# Fitting an antibody to a charged helical surface

The starting design is an antibody Fv that sits against the helices of a coiled coil domain-containing protein from Gammaproteobacteria. All structures and binding outcomes here are computed, not measured.

Target: MSSESDRSAYEQKARAKLKEWNAEIDKLSAKAEQASADTKMKYRDEIDKLQTKRESMKKKLEQLHGKSGDAWDEFKDGVEDAWTDMKRSIERARDRLR

Starting design: VH: EVQLVESGGGLVQPGGSLRLSCAASGFTIYYRRMHWVRQAPGKGLEWVAYIYPRRGSTSYADSVKGRFTISADTSKNTAYLQMNSLRAEDTAVYYCAREEFFLEEGGDRVIAYWGQGTLVTVSS VL: DIQMTQSPSSLSASVGDRVTITCRASQSIYSILAWYQQKPGKAPKLLIYSASNLQSGVPSRFSGSRSGTDFTLTISSLQPEDFATYYCQQTDSPQNLTFGQGTKVEIK

Computed backbone of the complex, before any changes:
Amino acid sequence: MSSESDRSAYEQKARAKLKEWNAEIDKLSAKAEQASADTKMKYRDEIDKLQTKRESMKKKLEQLHGKSGDAWDEFKDGVEDAWTDMKRSIERARDRLR
Amino acid sequence: EVQLVESGGGLVQPGGSLRLSCAASGFTIYYRRMHWVRQAPGKGLEWVAYIYPRRGSTSYADSVKGRFTISADTSKNTAYLQMNSLRAEDTAVYYCAREEFFLEEGGDRVIAYWGQGTLVTVSS
Amino acid sequence: DIQMTQSPSSLSASVGDRVTITCRASQSIYSILAWYQQKPGKAPKLLIYSASNLQSGVPSRFSGSRSGTDFTLTISSLQPEDFATYYCQQTDSPQNLTFGQGTKVEIK
Repeated sequence: MSSESDRSAYEQKARAKLKEWNAEIDKLSAKAEQASADTKMKYRDEIDKLQTKRESMKKKLEQLHGKSGDAWDEFKDGVEDAWTDMKRSIERARDRLR
Repeated sequence: EVQLVESGGGLVQPGGSLRLSCAASGFTIYYRRMHWVRQAPGKGLEWVAYIYPRRGSTSYADSVKGRFTISADTSKNTAYLQMNSLRAEDTAVYYCAREEFFLEEGGDRVIAYWGQGTLVTVSS
Repeated sequence: DIQMTQSPSSLSASVGDRVTITCRASQSIYSILAWYQQKPGKAPKLLIYSASNLQSGVPSRFSGSRSGTDFTLTISSLQPEDFATYYCQQTDSPQNLTFGQGTKVEIK
């Protein structure tokens, strides 16, 4: 069973990384808005998907807070799956909006 | 603190069967993807299989699919690799390994902890 | 399936040399790649995850980078304990995790 200190440290790291991703999504969104009209239309769906994933991740991280024991491990597992998906999506968007 | 100890290796004839065990300590395997990775003598690393006990999900390399079965007994904190229809090319040191999730720099699931390995020799 | 092509297969180098090892993925794996060090008779040891992040306890002379589907492990000043075989591994596909074939770094 993880200690309260270990859980708190994990949550602090996750929140810090979420802030970094928020900044990255904002940069990608600004880049997409500067593109030509045809390019902007192609990227709009990608940016909308990222923003939806950002809100879902925020909610999952809020749900993790205050859990302990097996419940914390269950919610942590869901956070990590969403994290992997978010990383892939940001890197895909970064590559496409180059 | 995290320890993985493989056992069950040995000499077996082609077509035979063997079951490897991976006893884990310092963590519970229920919430971790546990892997088997093998290395033939003088050769590189080859991923074999993983299990995620909580969800019961498994995955296998094409070279072993249909012949090997990965399983876990969470009450014993032990993962297993049942190897059937063994072939000479299955001769290798078999490592048990555990994933870790790294949050830093984008987060990733990566094999981070390895056992010492157990040798399986398939020979007539 | 994703193939990892690692080069060179071996190299000879002296203490203090800068060493570069590359892996190429057959398709995009984003930055989801790890580097491992293995000494004879020992299990592999994780050096780098997510292409460029050092595992705890790994010396700063090790670094990793990505350019498209090409990944590089660099040892800035080779030390005696760095003579080993190095492997990359793609970790993007949860169904078929693939290692490169390895690079043996030998004493010149």

Numbering runs sequentially along each chain. Binder residues are marked VH or VL, and unmarked residues belong to the target.

VH CDR-H1 and CDR-H2 face an acidic stretch including Asp73, Glu74, Asp77 and Asp81. CDR-H3 packs against Tyr10 and Trp83 and pairs with Lys13 and Lys87, while VL covers Lys87 through Asp95. Each round mutates the current lead, initially this design.

## Round 1: VH Y31V/G107A

VH Tyr31, in CDR-H1, hydrogen-bonds to Asp70 and packs against Asp73. VH Gly107, in CDR-H3, only grazes Trp83 and Lys87. By the model's reckoning, the variant is a far stronger binder, and it becomes the current lead.

VH Val31 keeps the Asp73 contact, while VH Ala107 packs against Trp83 and makes a backbone hydrogen bond to Thr84. The added methyl may seat the loop better, though either mutation could be responsible.

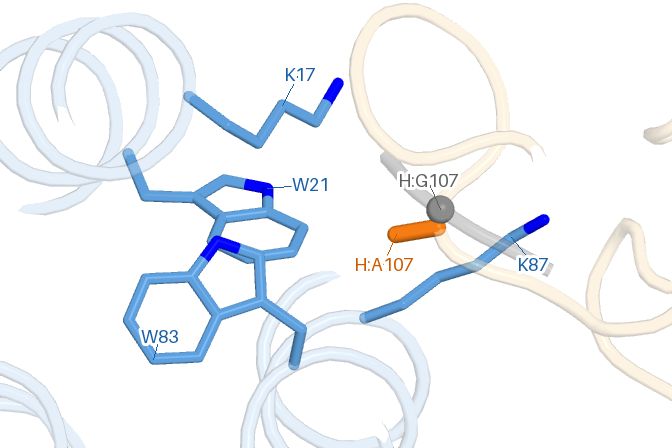
VH G107A near Trp83 and Lys87, with the old side chain gray, the new one orange and target residues blue. Dashes in these pictures mark polar contacts in a single prediction; the text counts only contacts that most of the models share.

## Round 2: VH R54Y/E104D, VL Y30G

VH Arg54, in CDR-H2, forms salt bridges with Glu74 and Asp77. VH Glu104 touches Lys13 and Lys17, and VL Tyr30, in CDR-L1, lies against Arg88, Glu91 and Arg92. Built from the current lead, this variant is predicted to be much the weaker binder and is discarded.

The model cannot place it reliably. Removing a positive charge and an aromatic ring at separate sites may cost too much at once.

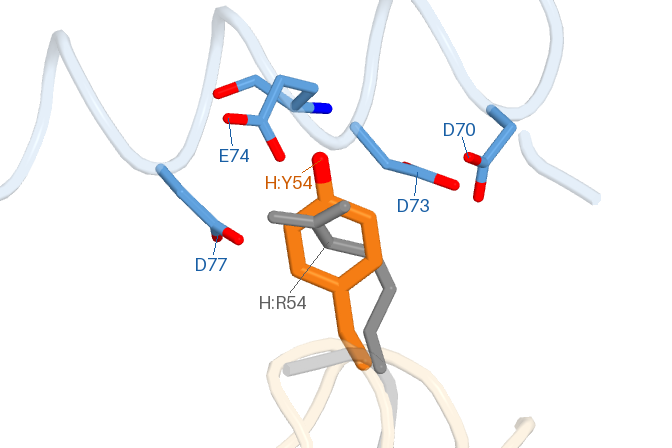
VH R54Y near Asp73, Glu74 and Asp77, with the variant laid onto the earlier design's pose.

## Round 3: VH A107D, VL I32F

VH Ala107 contacts Trp83 and Thr84, and VL Ile32 packs against Lys87 and Arg88. Predicted recognition of the target is far poorer, so the lead stands.

VL Phe32 keeps both contacts, but VH Asp107 hardly reaches the target, and neighboring VH Asp108 loses its salt bridge to Lys87. Two adjacent carboxylates may unsettle this loop.

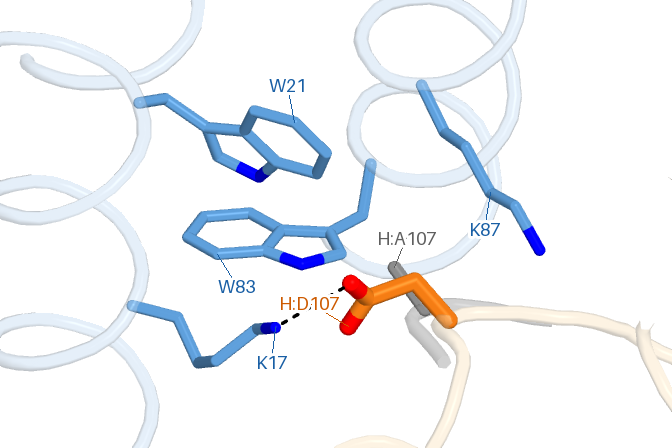
VH A107D near Lys17, Trp21, Trp83 and Lys87.

## Round 4: VH I29S/R32K, VL I32F

VH Ile29 has no steady contact, VH Arg32 sits near the like-charged Lys76, and VL Ile32 rests on Lys87 and Arg88. There is reason to expect that these mutations strengthen binding, and all three are carried forward.

VH Ser29 touches Asp73, VH Lys32 gains a salt bridge to Glu80, and VL Phe32 extends its packing to Thr84. A flat ring suits the long aliphatic stems of lysine and arginine, though its share of the gain is unknown.

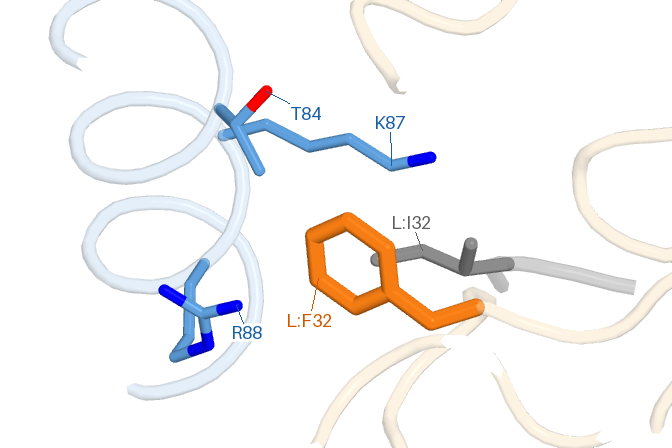
VL I32F near Thr84, Lys87 and Arg88.

## Round 5: VH V31A/F101W, VL S31G

VH Val31 packs against Asp73 and Asp77, VH Phe101 in CDR-H3 against Glu80 and Trp83, and VL Ser31 hydrogen-bonds to Lys87 and Glu91. Placed in the current lead, the mutations shift predicted binding very unfavorably and are dropped.

The binder moves. VH Ala31 retains only Asp77, VH Trp101 trades Trp83 for Asp81, and VL Gly31 loses steady contact. Lost packing and lost hydrogen bonds could both contribute.

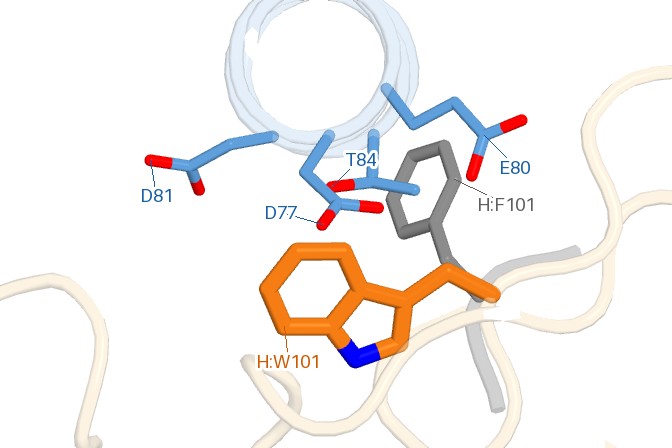
VH F101W near Asp77, Glu80, Asp81 and Thr84, with the old binder laid onto the new pose.

## Round 6: VH R55I/D108G

VH Arg55 forms salt bridges with Asp77 and Asp81, and VH Asp108 with Lys87. The computed effect on binding is about neutral, and the lead is unchanged.

VH Ile55 makes no steady contact, but VH Gly108 bonds to Thr84 through its backbone. VH Lys32 and VH Arg33 pick up Asp77 and Asp81, suggesting that nearby positive charges can substitute for one another.

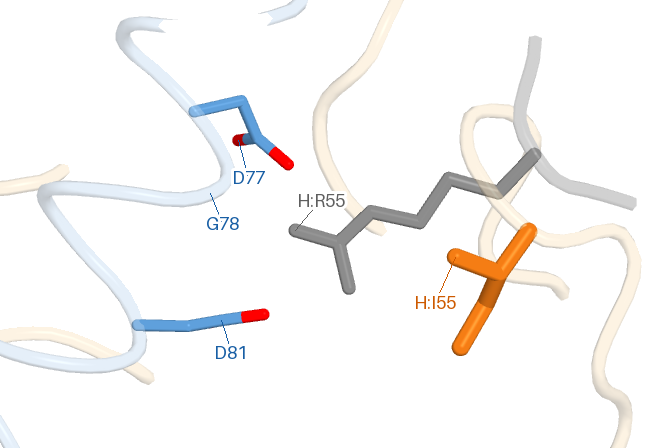
VH R55I near Asp77, Gly78 and Asp81.

## Round 7: VL F32Y/S50P

VL Phe32 packs against Thr84, Lys87 and Arg88, and VL Ser50, in CDR-L2, hydrogen-bonds to Lys87. The model rates the variant a far weaker binder, and it is set aside.

VL Tyr32 keeps only Arg88 of those partners and bonds to Glu91. VL Pro50, lacking a hydroxyl, loses Lys87. The new hydrogen bond apparently cannot repay these losses.

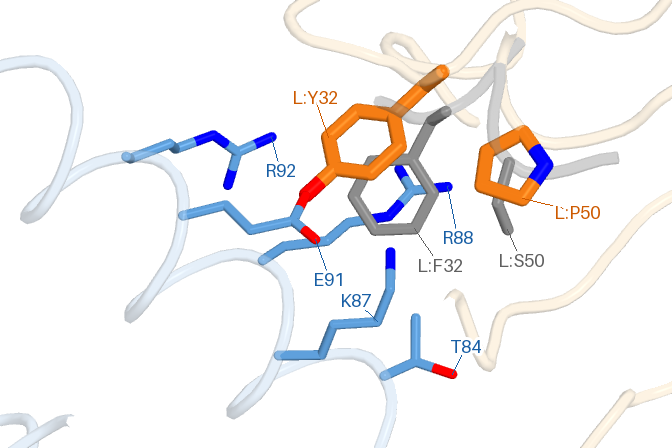
VL F32Y/S50P near Thr84, Lys87, Arg88 and Glu91.

## Round 8: VH Y30S, VL Y30V/F32Y

VH Tyr30 has no steady contact. VL Tyr30 covers Arg88, Glu91 and Arg92, beside VL Phe32 on Thr84, Lys87 and Arg88. Against the current lead, this variant is expected to be much weaker, so it is not kept.

VH Ser30 stays out of contact, VL Val30 exchanges Arg88 for Asp95, and VL Tyr32 again bonds to Glu91. The repeat casts suspicion on the added hydroxyl without isolating it.

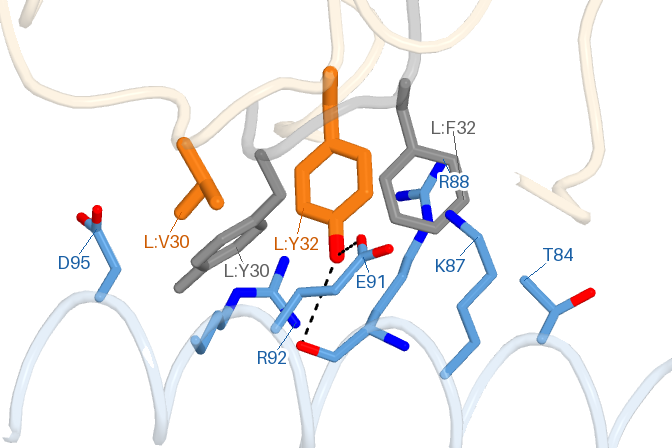
VL Y30V/F32Y near Lys87, Arg88, Glu91 and Arg92.

## Round 9: VH F101L/L103Y/G106W

In CDR-H3, VH Phe101 touches Glu80 and Trp83, VH Leu103 nestles among Tyr10, Lys13, Ala14, Lys17 and Trp83, and the VH Gly106 backbone bonds to Lys87. Modelled recognition is far poorer, and the lead stays.

VH Leu101 keeps only Glu80 and VH Tyr103 only Lys13, while VH Trp106 takes over Tyr10, Ala14 and Trp83. This hydrophobic patch seems to favor the compact leucine over bulkier rings.

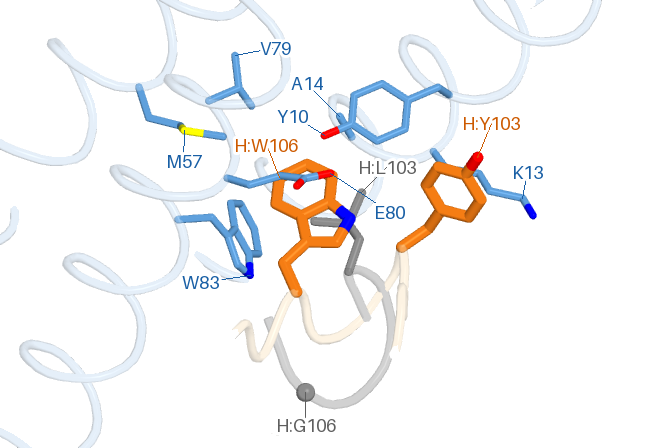
VH L103Y/G106W near Tyr10, Lys13, Ala14 and Trp83.

## Round 10: VL S28Y/Y30R

VL Ser28 just brushes Asp95, and VL Tyr30 packs against Arg88, Glu91 and Arg92. There is reason to expect much weaker binding from this pair, which is rejected.

VL Tyr28 packs and hydrogen-bonds with Asp95. VL Arg30 still touches Arg88 and Glu91 but brings positive charge close to Arg92. Repulsion and the lost ring probably outweigh the added contact.

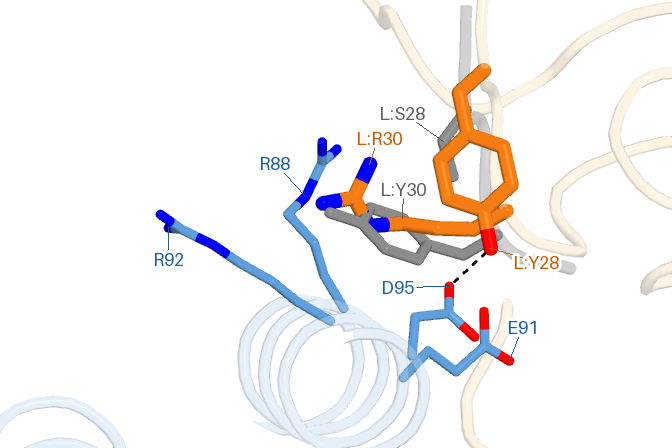
VL S28Y/Y30R near Arg88, Glu91, Arg92 and Asp95.

## Round 11: VH V31D/R109I, VL F32E

VH Val31 rests on Asp73 and Asp77, VH Arg109 forms salt bridges with Asp77 and Asp81, and VL Phe32 covers Thr84, Lys87 and Arg88. In the current lead, these mutations push predicted binding sharply downward and are abandoned.

VH Asp31 faces the like-charged Asp73, VH Ile109 loses steady contact, and VL Glu32 swaps packing for a salt bridge to Arg88. Both VH mutations make the binder more negative opposite acidic residues, a likely penalty.

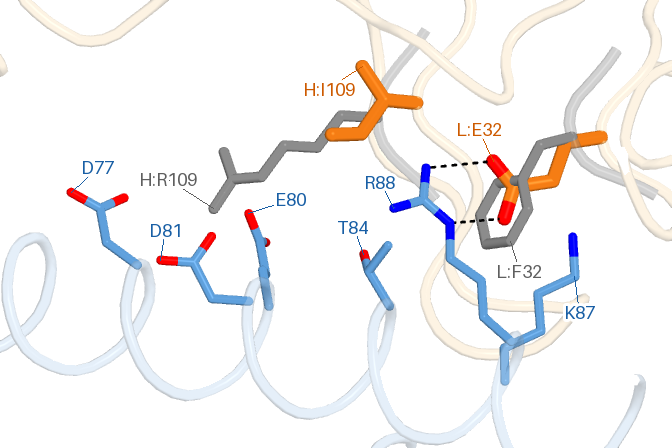
VH R109I and VL F32E near Asp77, Asp81, Lys87 and Arg88.

## Round 12: VH A107D/D108G/V110I

VH Ala107 packs against Trp21, Trp83 and Lys87, VH Asp108 pairs with Lys87, and VH Val110 has no steady contact. The predicted effect is favorable, and the variant becomes the current lead.

VH Asp107 bridges both Lys87 and Arg88, the VH Gly108 backbone bonds to Thr84, and VH Ile110 stays out of contact. Unlike in round 3, the aspartate has a flexible, uncharged neighbor, which may let it reach both partners.

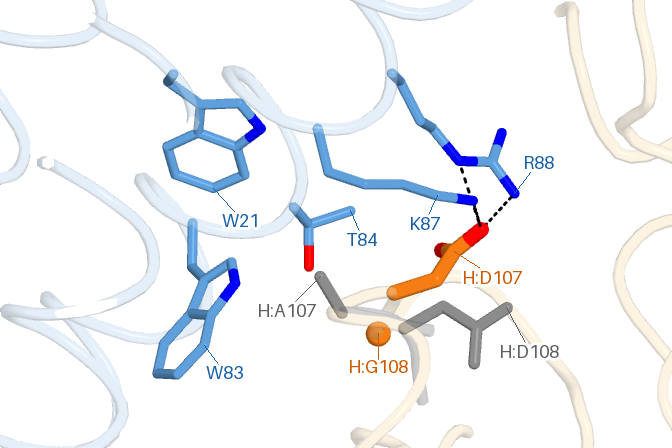
VH A107D/D108G near Trp83, Thr84, Lys87 and Arg88.

## Round 13: VH F101Y, VL F32W/T91F

VH Phe101 touches Glu80 and Trp83. VL Phe32 now lies against Arg88, Glu91 and Arg92, and VL Thr91, in CDR-L3, hydrogen-bonds to Arg88 through side chain and backbone. By the model's reckoning, the variant binds far more weakly, so the lead holds.

VL Trp32 keeps its packing and adds a bond to Glu91, but VL Phe91 retains only the backbone bond. VH Tyr101 and VH Leu103 both lose Trp83, a plausible source of the decline.

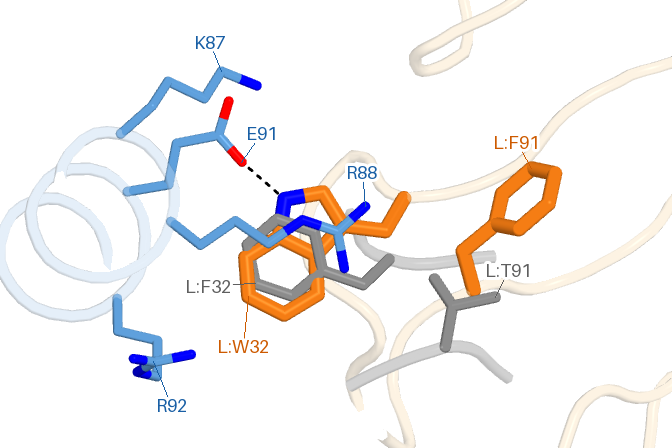
VL F32W/T91F near Lys87, Arg88, Glu91 and Arg92.

## Round 14: VH Y52F/R55N/D107N

VH Tyr52, in CDR-H2, hydrogen-bonds to Asp81, which VH Arg55 also engages. VH Asp107 bridges Lys87 and Arg88. The variant is predicted to be much weaker than its parent and goes no further.

VH Phe52 and VH Asn55 largely let go of Asp81, and neutral VH Asn107 merely packs against Lys87. Since losing VH Arg55 was tolerated in round 6, the missing hydroxyl and carboxylate are likelier causes.

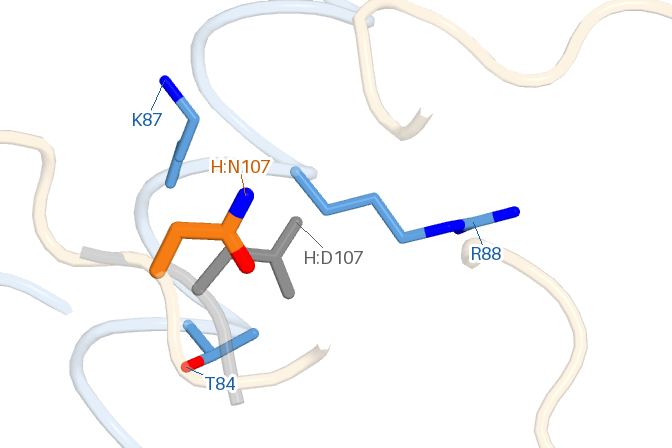
VH D107N near Thr84, Lys87 and Arg88.

## Round 15: VH Y52L/R54Y/G108S

VH Tyr52 holds Asp81, VH Arg54 bonds to the Glu74 backbone and packs against Asp77 and Gly78, and VH Gly108 bonds to Thr84. Predicted recognition is poorer, and the lead is retained.

VH Ser108 adds hydrogen bonds to Asp81 and Thr84, but VH Leu52 only skims Asp77 and VH Tyr54 packs against Glu74 alone. Weakening CDR-H2 seems to cost more than the serine supplies.

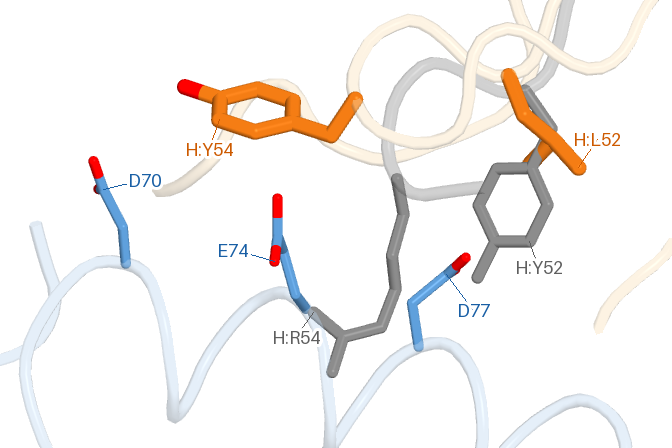
VH Y52L/R54Y near Asp70, Glu74 and Asp77, with the old binder laid onto the new pose.

## What this target wants

The best design comes from round 12 and carries VH I29S/Y31V/R32K/G107D/D108G/V110I and VL I32F. It is predicted to bind far better than the start, with a confidently modelled interface.

Final design: VH: EVQLVESGGGLVQPGGSLRLSCAASGFTSYVKRMHWVRQAPGKGLEWVAYIYPRRGSTSYADSVKGRFTISADTSKNTAYLQMNSLRAEDTAVYYCAREEFFLEEGDGRIIAYWGQGTLVTVSS VL: DIQMTQSPSSLSASVGDRVTITCRASQSIYSFLAWYQQKPGKAPKLLIYSASNLQSGVPSRFSGSRSGTDFTLTISSLQPEDFATYYCQQTDSPQNLTFGQGTKVEIK

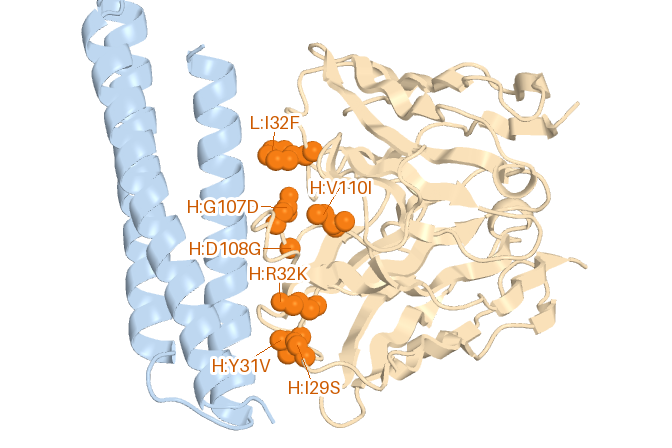
The final complex, with the target pale blue, the binder pale orange and side chains that differ from the start as orange spheres.

Because mutations came in groups, individual preferences remain inferences. Opposite the acidic Asp77, Glu80 and Asp81, the predictions favor positive charges and hydrogen-bond donors: VH Ser29, Lys32, Tyr52 and Arg54, with VH Val31 for packing. At the hydrophobic patch around Tyr10 and Trp83, they favor VH Phe101 and Leu103.

For the basic Lys87 and Arg88, the preferred arrangement is VH Asp107 beside VH Gly108, with VL Thr91 hydrogen-bonding to Arg88. Further along the helix, VL Tyr30 and Phe32 supply aromatic packing from Arg88 to Asp95, and VL Ser31 bonds to Glu91.

The predictions argue against adjacent aspartates at VH 107 and 108, like charges facing Asp73 or Arg92, replacements that break contact with Trp83, and trading VL Phe32 for a side chain that merely adds a polar bond.